# Reading a Lysine-Rich Helical Surface: A Minibinder Worked Step by Step

The site used here poses a mixed chemical problem. Oily side chains lie on helices beside a generous supply of positively charged lysines, with a few acidic and polar groups close by. A binder has to cover the oily part, deal with the charges, and fit its own helices against the surface. Which side chain does each position call for?

The target is a Peptidase M20 from Flavobacteriales; the sequence shown may be one domain of it. The binder is a minibinder of 77 residues. Both the structures and the binding effects described here are computed, not measured, so read every effect as a prediction.

Target sequence: MEIPDKLKFEYLLSLDNHIETKGIDNRKETMKKIFEITKKIADLGFGEKDIHGITTDEEVYIKYEKWRKANNV

Starting binder sequence: EEEEERRERIEDAVADAVAEFGAEEEDYFDRYWVYLGNVVLFKIFEAGEGEEDSDEAITAIIAEIIDDEEFRAEFER

The two are predicted to dock like this:
């Protein structure tokens, strides 16, 4: 079973927000938000390699970009 | 309740430590530094509730992971 697409999209959005954030204090806050999503994924029984795999899956990124536009985020 | 507070402190400490390492690296690659944070969190939580969760323990775990050749290969591509 894979990580639900909605969690994959939320993870990618939090990562994009972190990448665009400037200032060490602000980047700590956006990293903590990423960790909140990491916890949700871990609670479903997935590991850190499963989470890292989200960032290397081209099909997930294609769906994610469509999801971003649909939700105006 | 007390476990959630402990987890939040650990998450804050890891975020602080990883952000500090990332700010000093010239080849900073945000998704790999986030991956480092995730690996550290999983190792601390896997070690159990009785393990050290001080800033010194977290820093030592980060230093150990950064020295791992398989992990460093991910950063070098």

Two binder helices do most of the work at the start. Helix 1 places Asp12 and Asp16 against the target's Lys32 and Lys28, while helix 2 sets Val34 against the target's Leu15 and Ile34, and Phe42 against a patch running from Thr38 to Ile51. Each step below changes one residue of the running best, which is the starting design until a substitution replaces it.

## The Tyr11–Thr38 contact and the Lys28 edge

What happens with arginine in place of Asn38, in the binder's helix 2?

Prediction: binding is reduced, and the starting design stays the running best. Asn38 hydrogen-bonds to the target's Tyr11 and Thr38 and also packs against Thr38. With arginine, the model no longer settles on a trustworthy placement of the binder, so no new contacts can be read. A likely reason is that the longer, charged side chain cannot replace the compact polar one.

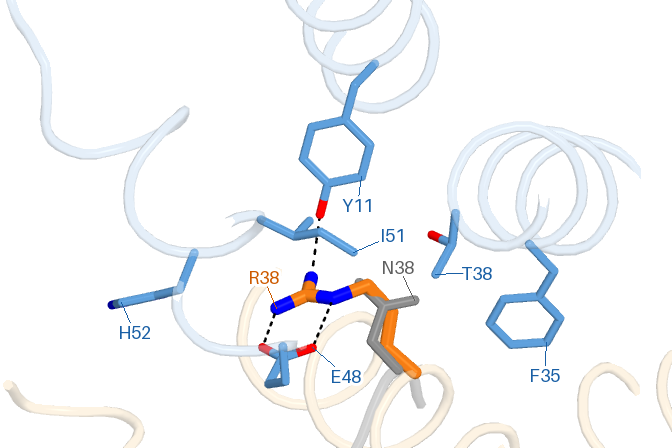
Arginine in place of Asn38, with the old side chain gray, the new one orange, and the target's Tyr11, Phe35, Thr38, Glu48, Ile51 and His52 blue. Each close-up shows one of several predicted models, with close polar atoms joined by dashes; the text counts only contacts that most of the models share.

Next, in helix 1, what does asparagine do in place of Asp16?

Prediction: binding is improved, and Asn16 is carried forward. Asp16 packs against the target's Lys28 and forms a salt bridge with it. Asn16 keeps the packing but, being neutral, gives up the salt bridge. The contacts show a loss and no gain, so they do not explain the improvement.

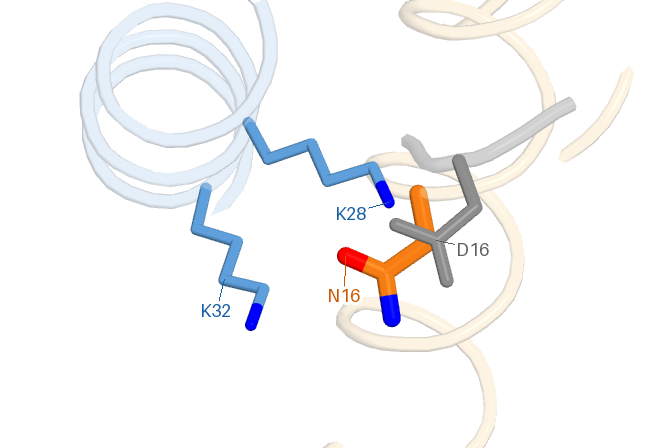
Asparagine in place of Asp16, shown with the target's Lys28 and Lys32.

## The oily center and its flanks

How does the running best respond to alanine in place of Val34, in helix 2?

Prediction: binding is greatly reduced, so Val34 stays. In the running best it packs against the target's Leu15, Met31 and Ile34, all nonpolar. The alanine version has no dependable modeled placement. The smaller side chain probably covers too little of this oily patch to hold the binder in position here.

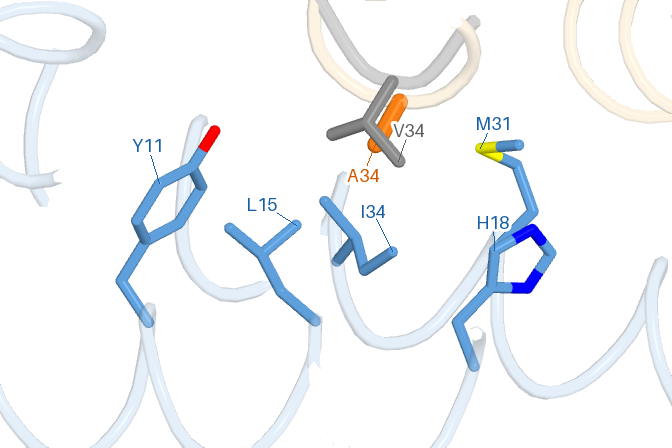
Alanine in place of Val34, shown with the target's Tyr11, Leu15, His18, Met31 and Ile34.

On helix 1, can valine take the place of Glu20?

Prediction: this variant binds more weakly, and Glu20 is kept. Glu20 makes a salt bridge with the target's Lys28, whereas Val20 has no steady contact with the target. Elsewhere, Asn16 gains a hydrogen bond to Lys28 and Val18 packs against Met31, but these gains do not make up the difference. Losing a negative charge opposite a lysine is the probable cost.

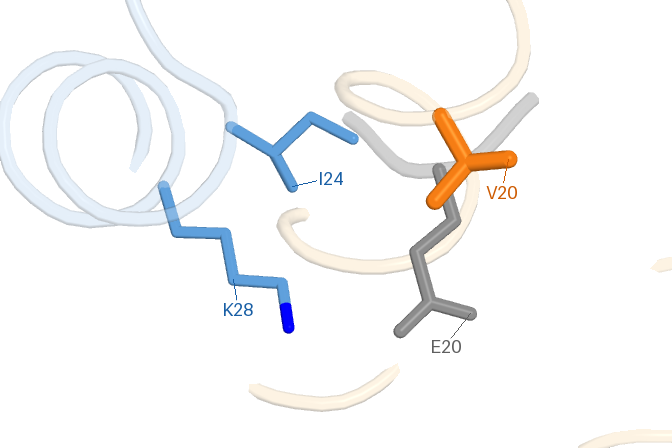
Valine in place of Glu20, shown with the target's Ile24 and Lys28.

What if asparagine is put in place of Phe42, in helix 2?

Prediction: the substitution is expected to diminish binding severely, and it is not carried forward. Phe42 packs against the target's Thr38, Ala42, Gly47, Glu48 and Ile51, a broad set of neighbors for one side chain. With Asn42 the modeled placement becomes unreliable. Asparagine is smaller and polar, so it likely cannot supply the nonpolar bulk that the phenylalanine provides.

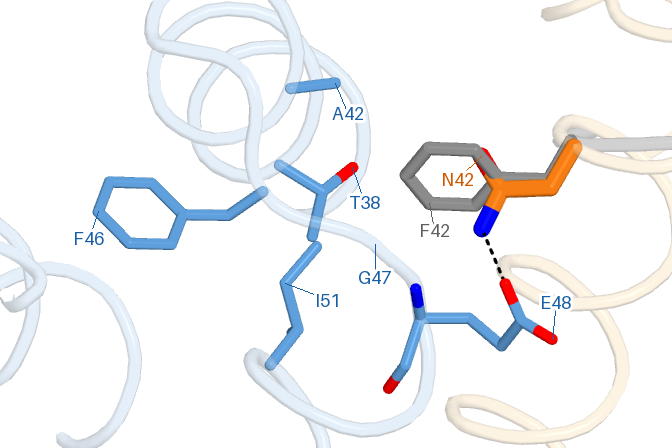
Asparagine in place of Phe42, shown with the target's Thr38, Ala42, Phe46, Gly47, Glu48 and Ile51.

Back at position 34, does a larger side chain work, with phenylalanine in place of Val34?

Prediction: binding is again much weaker, and valine remains. The contacts at stake are the same ones, with the target's Leu15, Met31 and Ile34, and again the model finds no placement it can support. Phenylalanine is nonpolar, so polarity is not the problem; its size probably is.

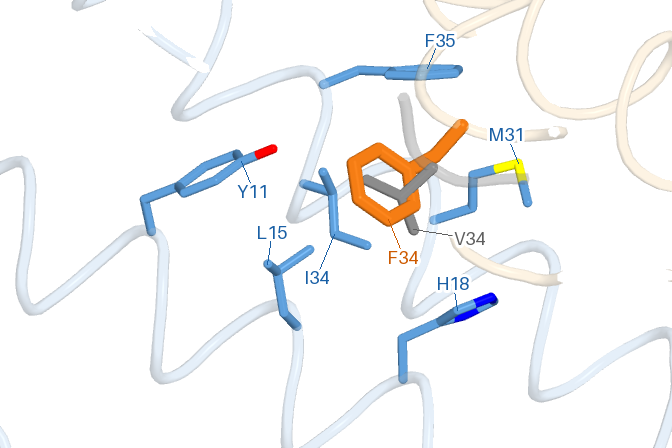
Phenylalanine in place of Val34, shown with the target's Tyr11, Leu15, His18, Met31, Ile34 and Phe35.

## The Phe35–Lys39 patch

What does isoleucine do in place of Glu11, in helix 1?

Prediction: binding is improved, and Ile11 joins the running best. Glu11 packs against the target's Lys39 and forms a salt bridge with it. Ile11 gives up that charge pairing but packs against both Phe35 and Lys39. Elsewhere, the binder's Tyr35 loses its packing on Glu48. A nonpolar side chain beside Phe35 plausibly outweighs the lost salt bridge.

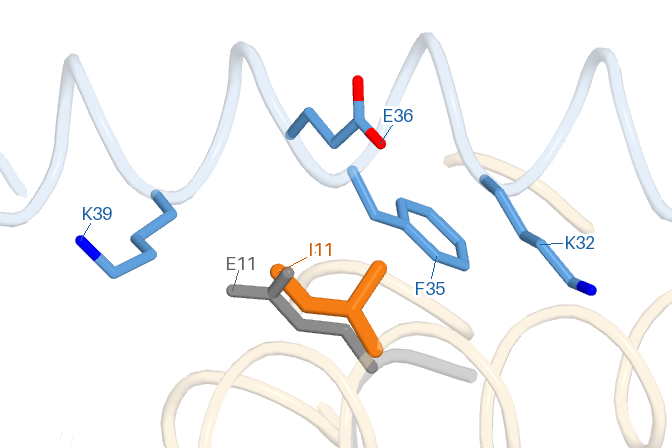
Isoleucine in place of Glu11, shown with the target's Lys32, Phe35, Glu36 and Lys39.

At position 45 in helix 2, what follows from tryptophan in place of Phe45?

Prediction: the change is predicted to boost binding, and Trp45 is carried forward. Phe45 has no steady contact with the target, while Trp45 packs against Thr38 and Lys39. Nearby, Glu8 now packs against Lys39 and Asn38 against Phe35, while Arg7 loses its packing on Lys39. The larger aromatic side chain probably helps by reaching a surface that phenylalanine leaves uncovered.

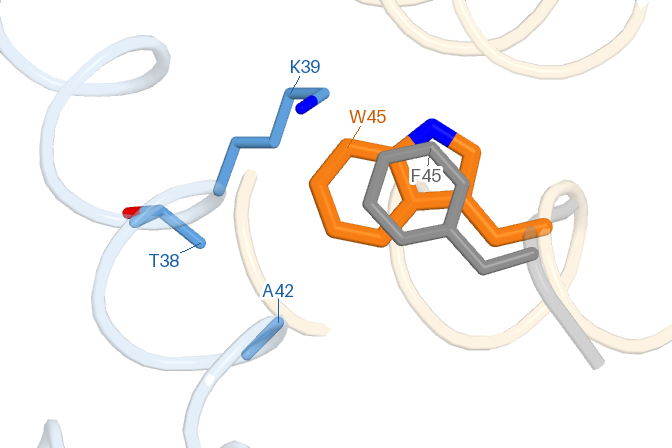
Tryptophan in place of Phe45, shown with the target's Thr38, Lys39 and Ala42.

Does it matter if alanine stands in place of Arg6, in helix 1?

Prediction: binding is reduced, and Arg6 is retained. Neither Arg6 nor Ala6 makes a steady contact with the target, and no other contact is seen to change. The contacts therefore leave this result unexplained.

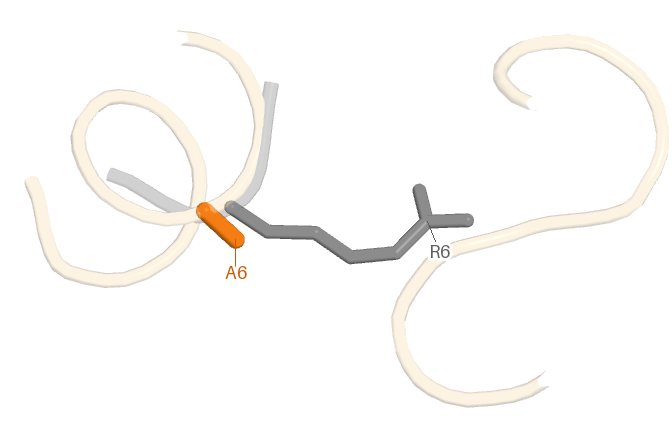
Alanine in place of Arg6, with no target residue close enough to be drawn.

Close by on the same helix, what is the effect of valine in place of Glu8?

Prediction: binding is essentially unchanged, and Glu8 stays in the running best. Both side chains pack against the target's Lys39. The valine version loses the salt bridge between the binder's Arg7 and the target's Asp43, along with Asn38's packing on Phe35. The packing kept at Lys39 may be why the swap is tolerated.

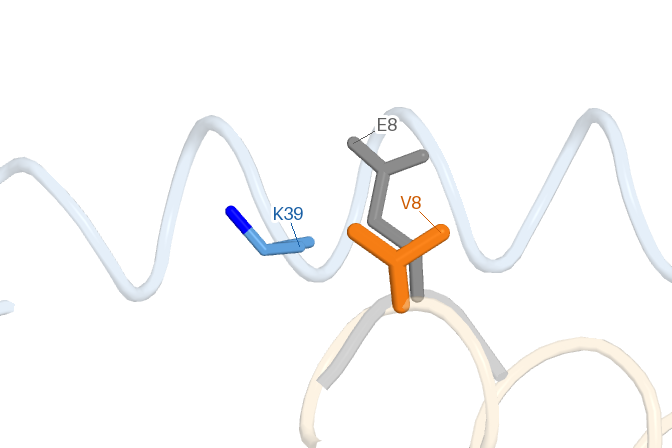
Valine in place of Glu8, shown with the target's Lys39.

## Val34 again, Lys32 and the middle of helix 2

With Ile11 and Trp45 now in place, how does alanine in place of Val34 fare?

Prediction: this time binding is about level with the running best, which keeps Val34. Ala34 still packs against the target's Ile34 but loses Leu15 and Met31. Val14 gains packing on Phe35, while the Arg7–Asp43 salt bridge and Asn38's packing on Phe35 disappear. The same substitution is far more damaging earlier, so its cost depends on the rest of the binder. The added packing from Ile11 and Trp45 may cushion it, though no step tests that directly.

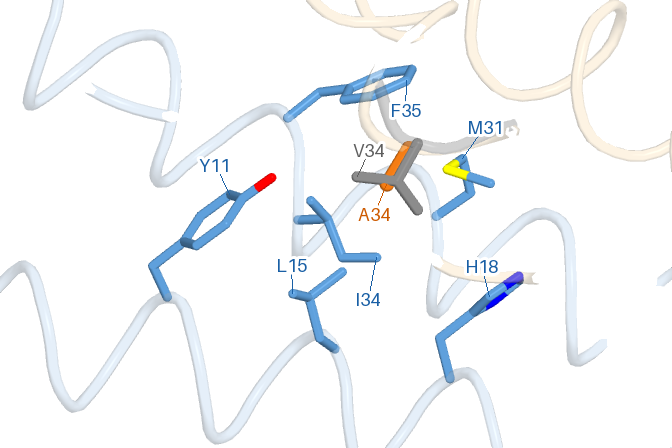
Alanine in place of Val34 in the later running best, shown with the target's Tyr11, Leu15, His18, Met31, Ile34 and Phe35.

On helix 1, what does histidine do in place of Asp12?

Prediction: binding is unchanged to any useful degree, and Asp12 is kept. Both residues pack against the target's Lys32. With His12, Ile11 also packs against Glu36, but the binder's Glu8 comes near that same Glu36, placing like charges together. Keeping the Lys32 packing probably matters more here than the exact side chain.

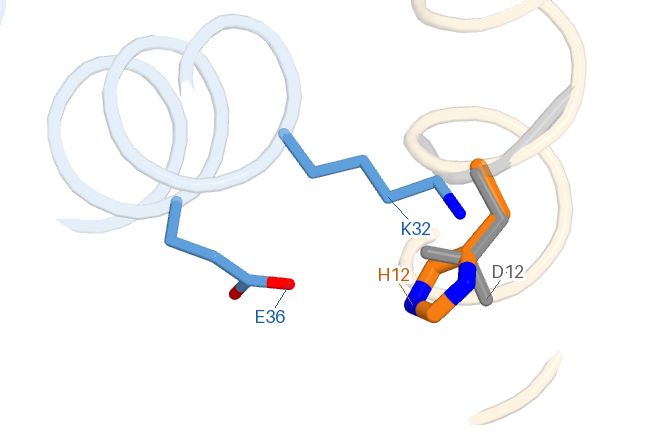
Histidine in place of Asp12, shown with the target's Lys32 and Glu36.

What about tryptophan in place of Gly37, in the middle of helix 2?

Prediction: this version binds more weakly, and Gly37 remains. Glycine only grazes the target's Phe35, whereas Trp37 packs against Met31 and Phe35. Val14, Ala23 and Phe29 gain contacts too. Yet Glu20 loses both its packing and its salt bridge with Lys28, and Asp30 loses its packing on His18. The bulk of tryptophan likely gains local contact at the expense of others.

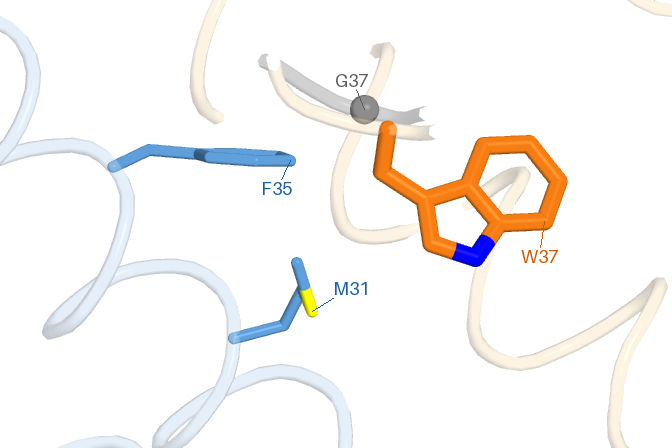
Tryptophan in place of Gly37, shown with the target's Met31 and Phe35.

## The His52 side and the Lys39 end

Is an aromatic ring needed at position 35 of helix 2, or will threonine do in place of Tyr35?

Prediction: binding is about the same, so the running best keeps Tyr35. Tyr35 packs against the target's His52, while Thr35 makes only slight contact with Glu48 and His52. The aromatic packing seems to contribute little that this design cannot do without.

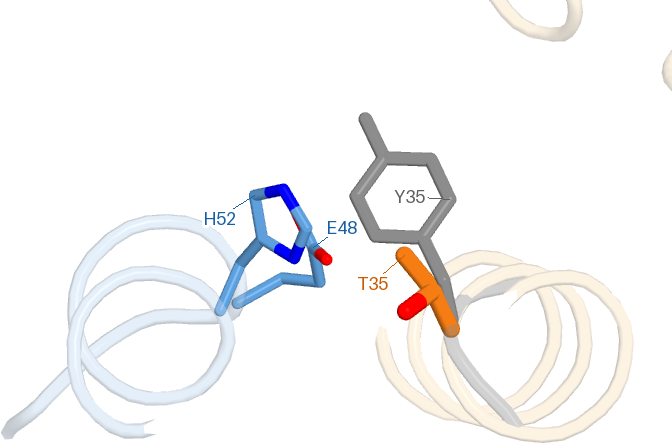
Threonine in place of Tyr35, shown with the target's Glu48 and His52.

At position 12 of helix 1, what does asparagine change in place of Asp12?

Prediction: no meaningful change in binding is expected, and Asp12 stays. Asn12 packs against the target's Lys32 just as Asp12 does, although Glu8 loses its packing on Lys39. As with histidine, the shared contact with Lys32 may account for the tolerance; a negative charge does not appear essential here.

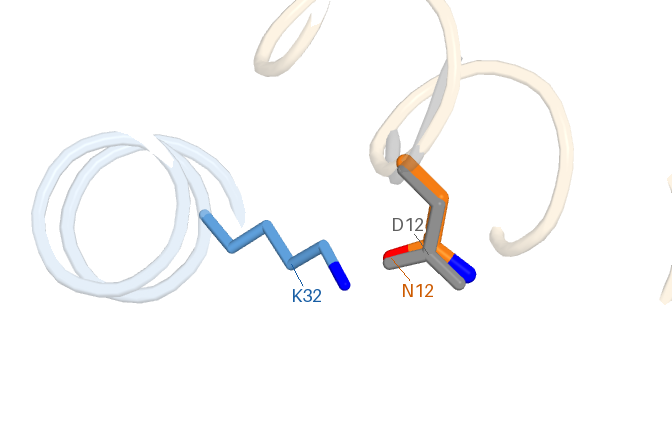
Asparagine in place of Asp12, shown with the target's Lys32.

Can position 11 take something larger, with tryptophan in place of Ile11?

Prediction: binding is greatly reduced, and Ile11 is kept. Trp11 touches more of the target than Ile11 does, adding Lys32 and Glu36 to Phe35 and Lys39. Meanwhile Glu4 loses its salt bridge with Lys39, Arg7 loses its salt bridge with Asp43, and Arg7 ends up near Lys39, a like charge. Tryptophan is probably too large here to preserve the surrounding charge pairs.

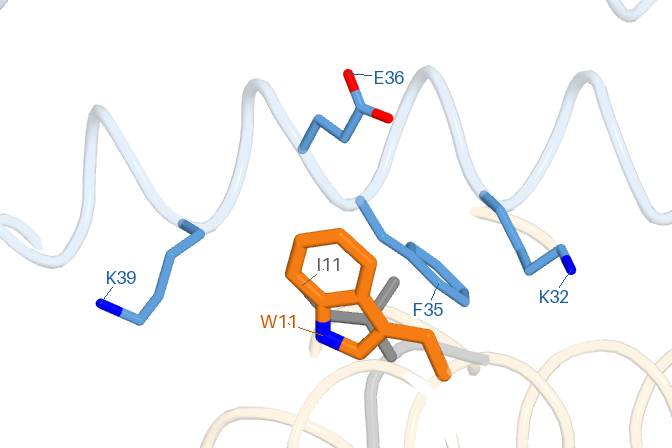
Tryptophan in place of Ile11, shown with the target's Lys32, Phe35, Glu36 and Lys39.

Near the start of helix 1, does aspartate work in place of Glu4?

Prediction: binding is unchanged, and Glu4 remains. Both residues form a salt bridge with the target's Lys39, and both sit near Asp43, which carries the same charge. Arg7 gains packing on Lys39. The simplest reading is that the negative charge is preserved, and the shorter side chain still serves.

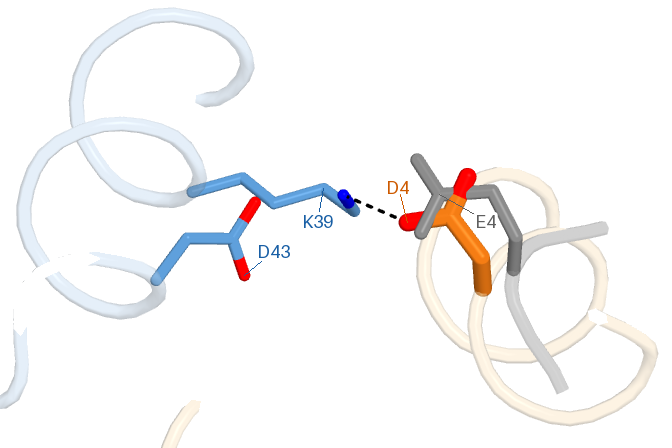
Aspartate in place of Glu4, shown with the target's Lys39 and Asp43.

## The helix 4 contact

What does an added hydroxyl bring, with tyrosine in place of Phe75?

Prediction: binding stays about the same, and Phe75 is kept. Phe75 packs against the target's His52. Tyr75 keeps that packing, adds packing on Glu48, and gains hydrogen bonds to Glu48 and Lys49. Tyr35 also gains packing on Thr55, but Val18 loses Met31 and Asp30 loses His18. The gains and losses may roughly cancel.

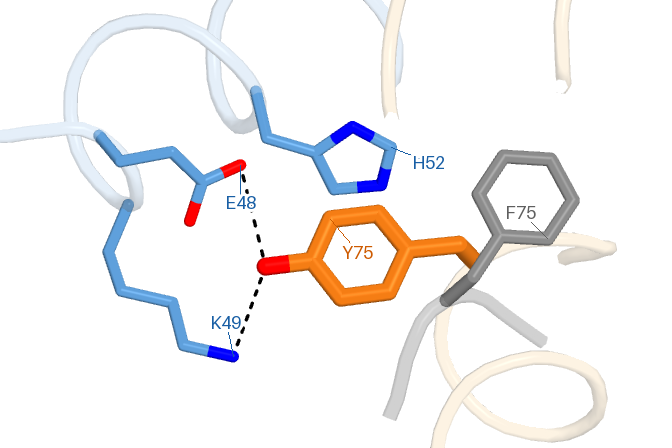
Tyrosine in place of Phe75, shown with the target's Glu48, Lys49 and His52.

The overall best is therefore the running best that carries Asn16, Ile11 and Trp45. Its predicted binding is far stronger than that of the starting design, and its modeled interface is confident.

Final binder sequence: EEEEERRERIIDAVANAVAEFGAEEEDYFDRYWVYLGNVVLFKIWEAGEGEEDSDEAITAIIAEIIDDEEFRAEFER

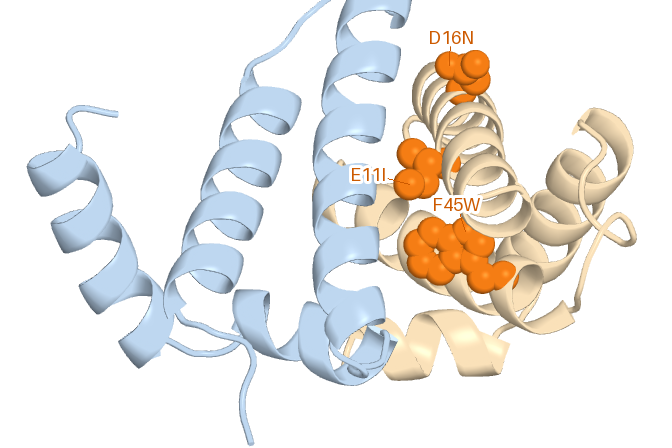
The whole final complex, with the target pale blue, the binder pale orange, and the side chains that differ from the start as orange spheres.

## What this target wants from a binder

The predictions favor nonpolar side chains of fitted size over the oily surface. Phe42 should stay large and nonpolar across the stretch from Ala42 to Ile51 of the target. Val34 suits Leu15, Met31 and Ile34: phenylalanine is strongly disfavored, while alanine is costly in the early design and tolerated in the later one. At position 11, isoleucine is favored over both glutamate and tryptophan beside Phe35 and Lys39. At position 45, tryptophan is favored for covering Thr38 and Lys39.

Charge needs a position-by-position reading. Glu20 is worth keeping opposite Lys28, and an acid at position 4 suits Lys39. Yet neutral asparagine is favored at position 16, also beside Lys28, for reasons the contacts do not reveal. Position 12 tolerates aspartate, asparagine or histidine against Lys32, and position 8 accepts glutamate or valine against Lys39.

Asn38 is favored over arginine where it meets Tyr11 and Thr38, and Gly37 over tryptophan. Positions 35 and 75, near His52, tolerate the changes tried. Arg6 is best left alone, though its role is unclear.

What to avoid is bulk that adds contacts while disturbing neighboring ones, as with tryptophan at positions 11 and 37. A longer list of contacts does not by itself predict tighter binding.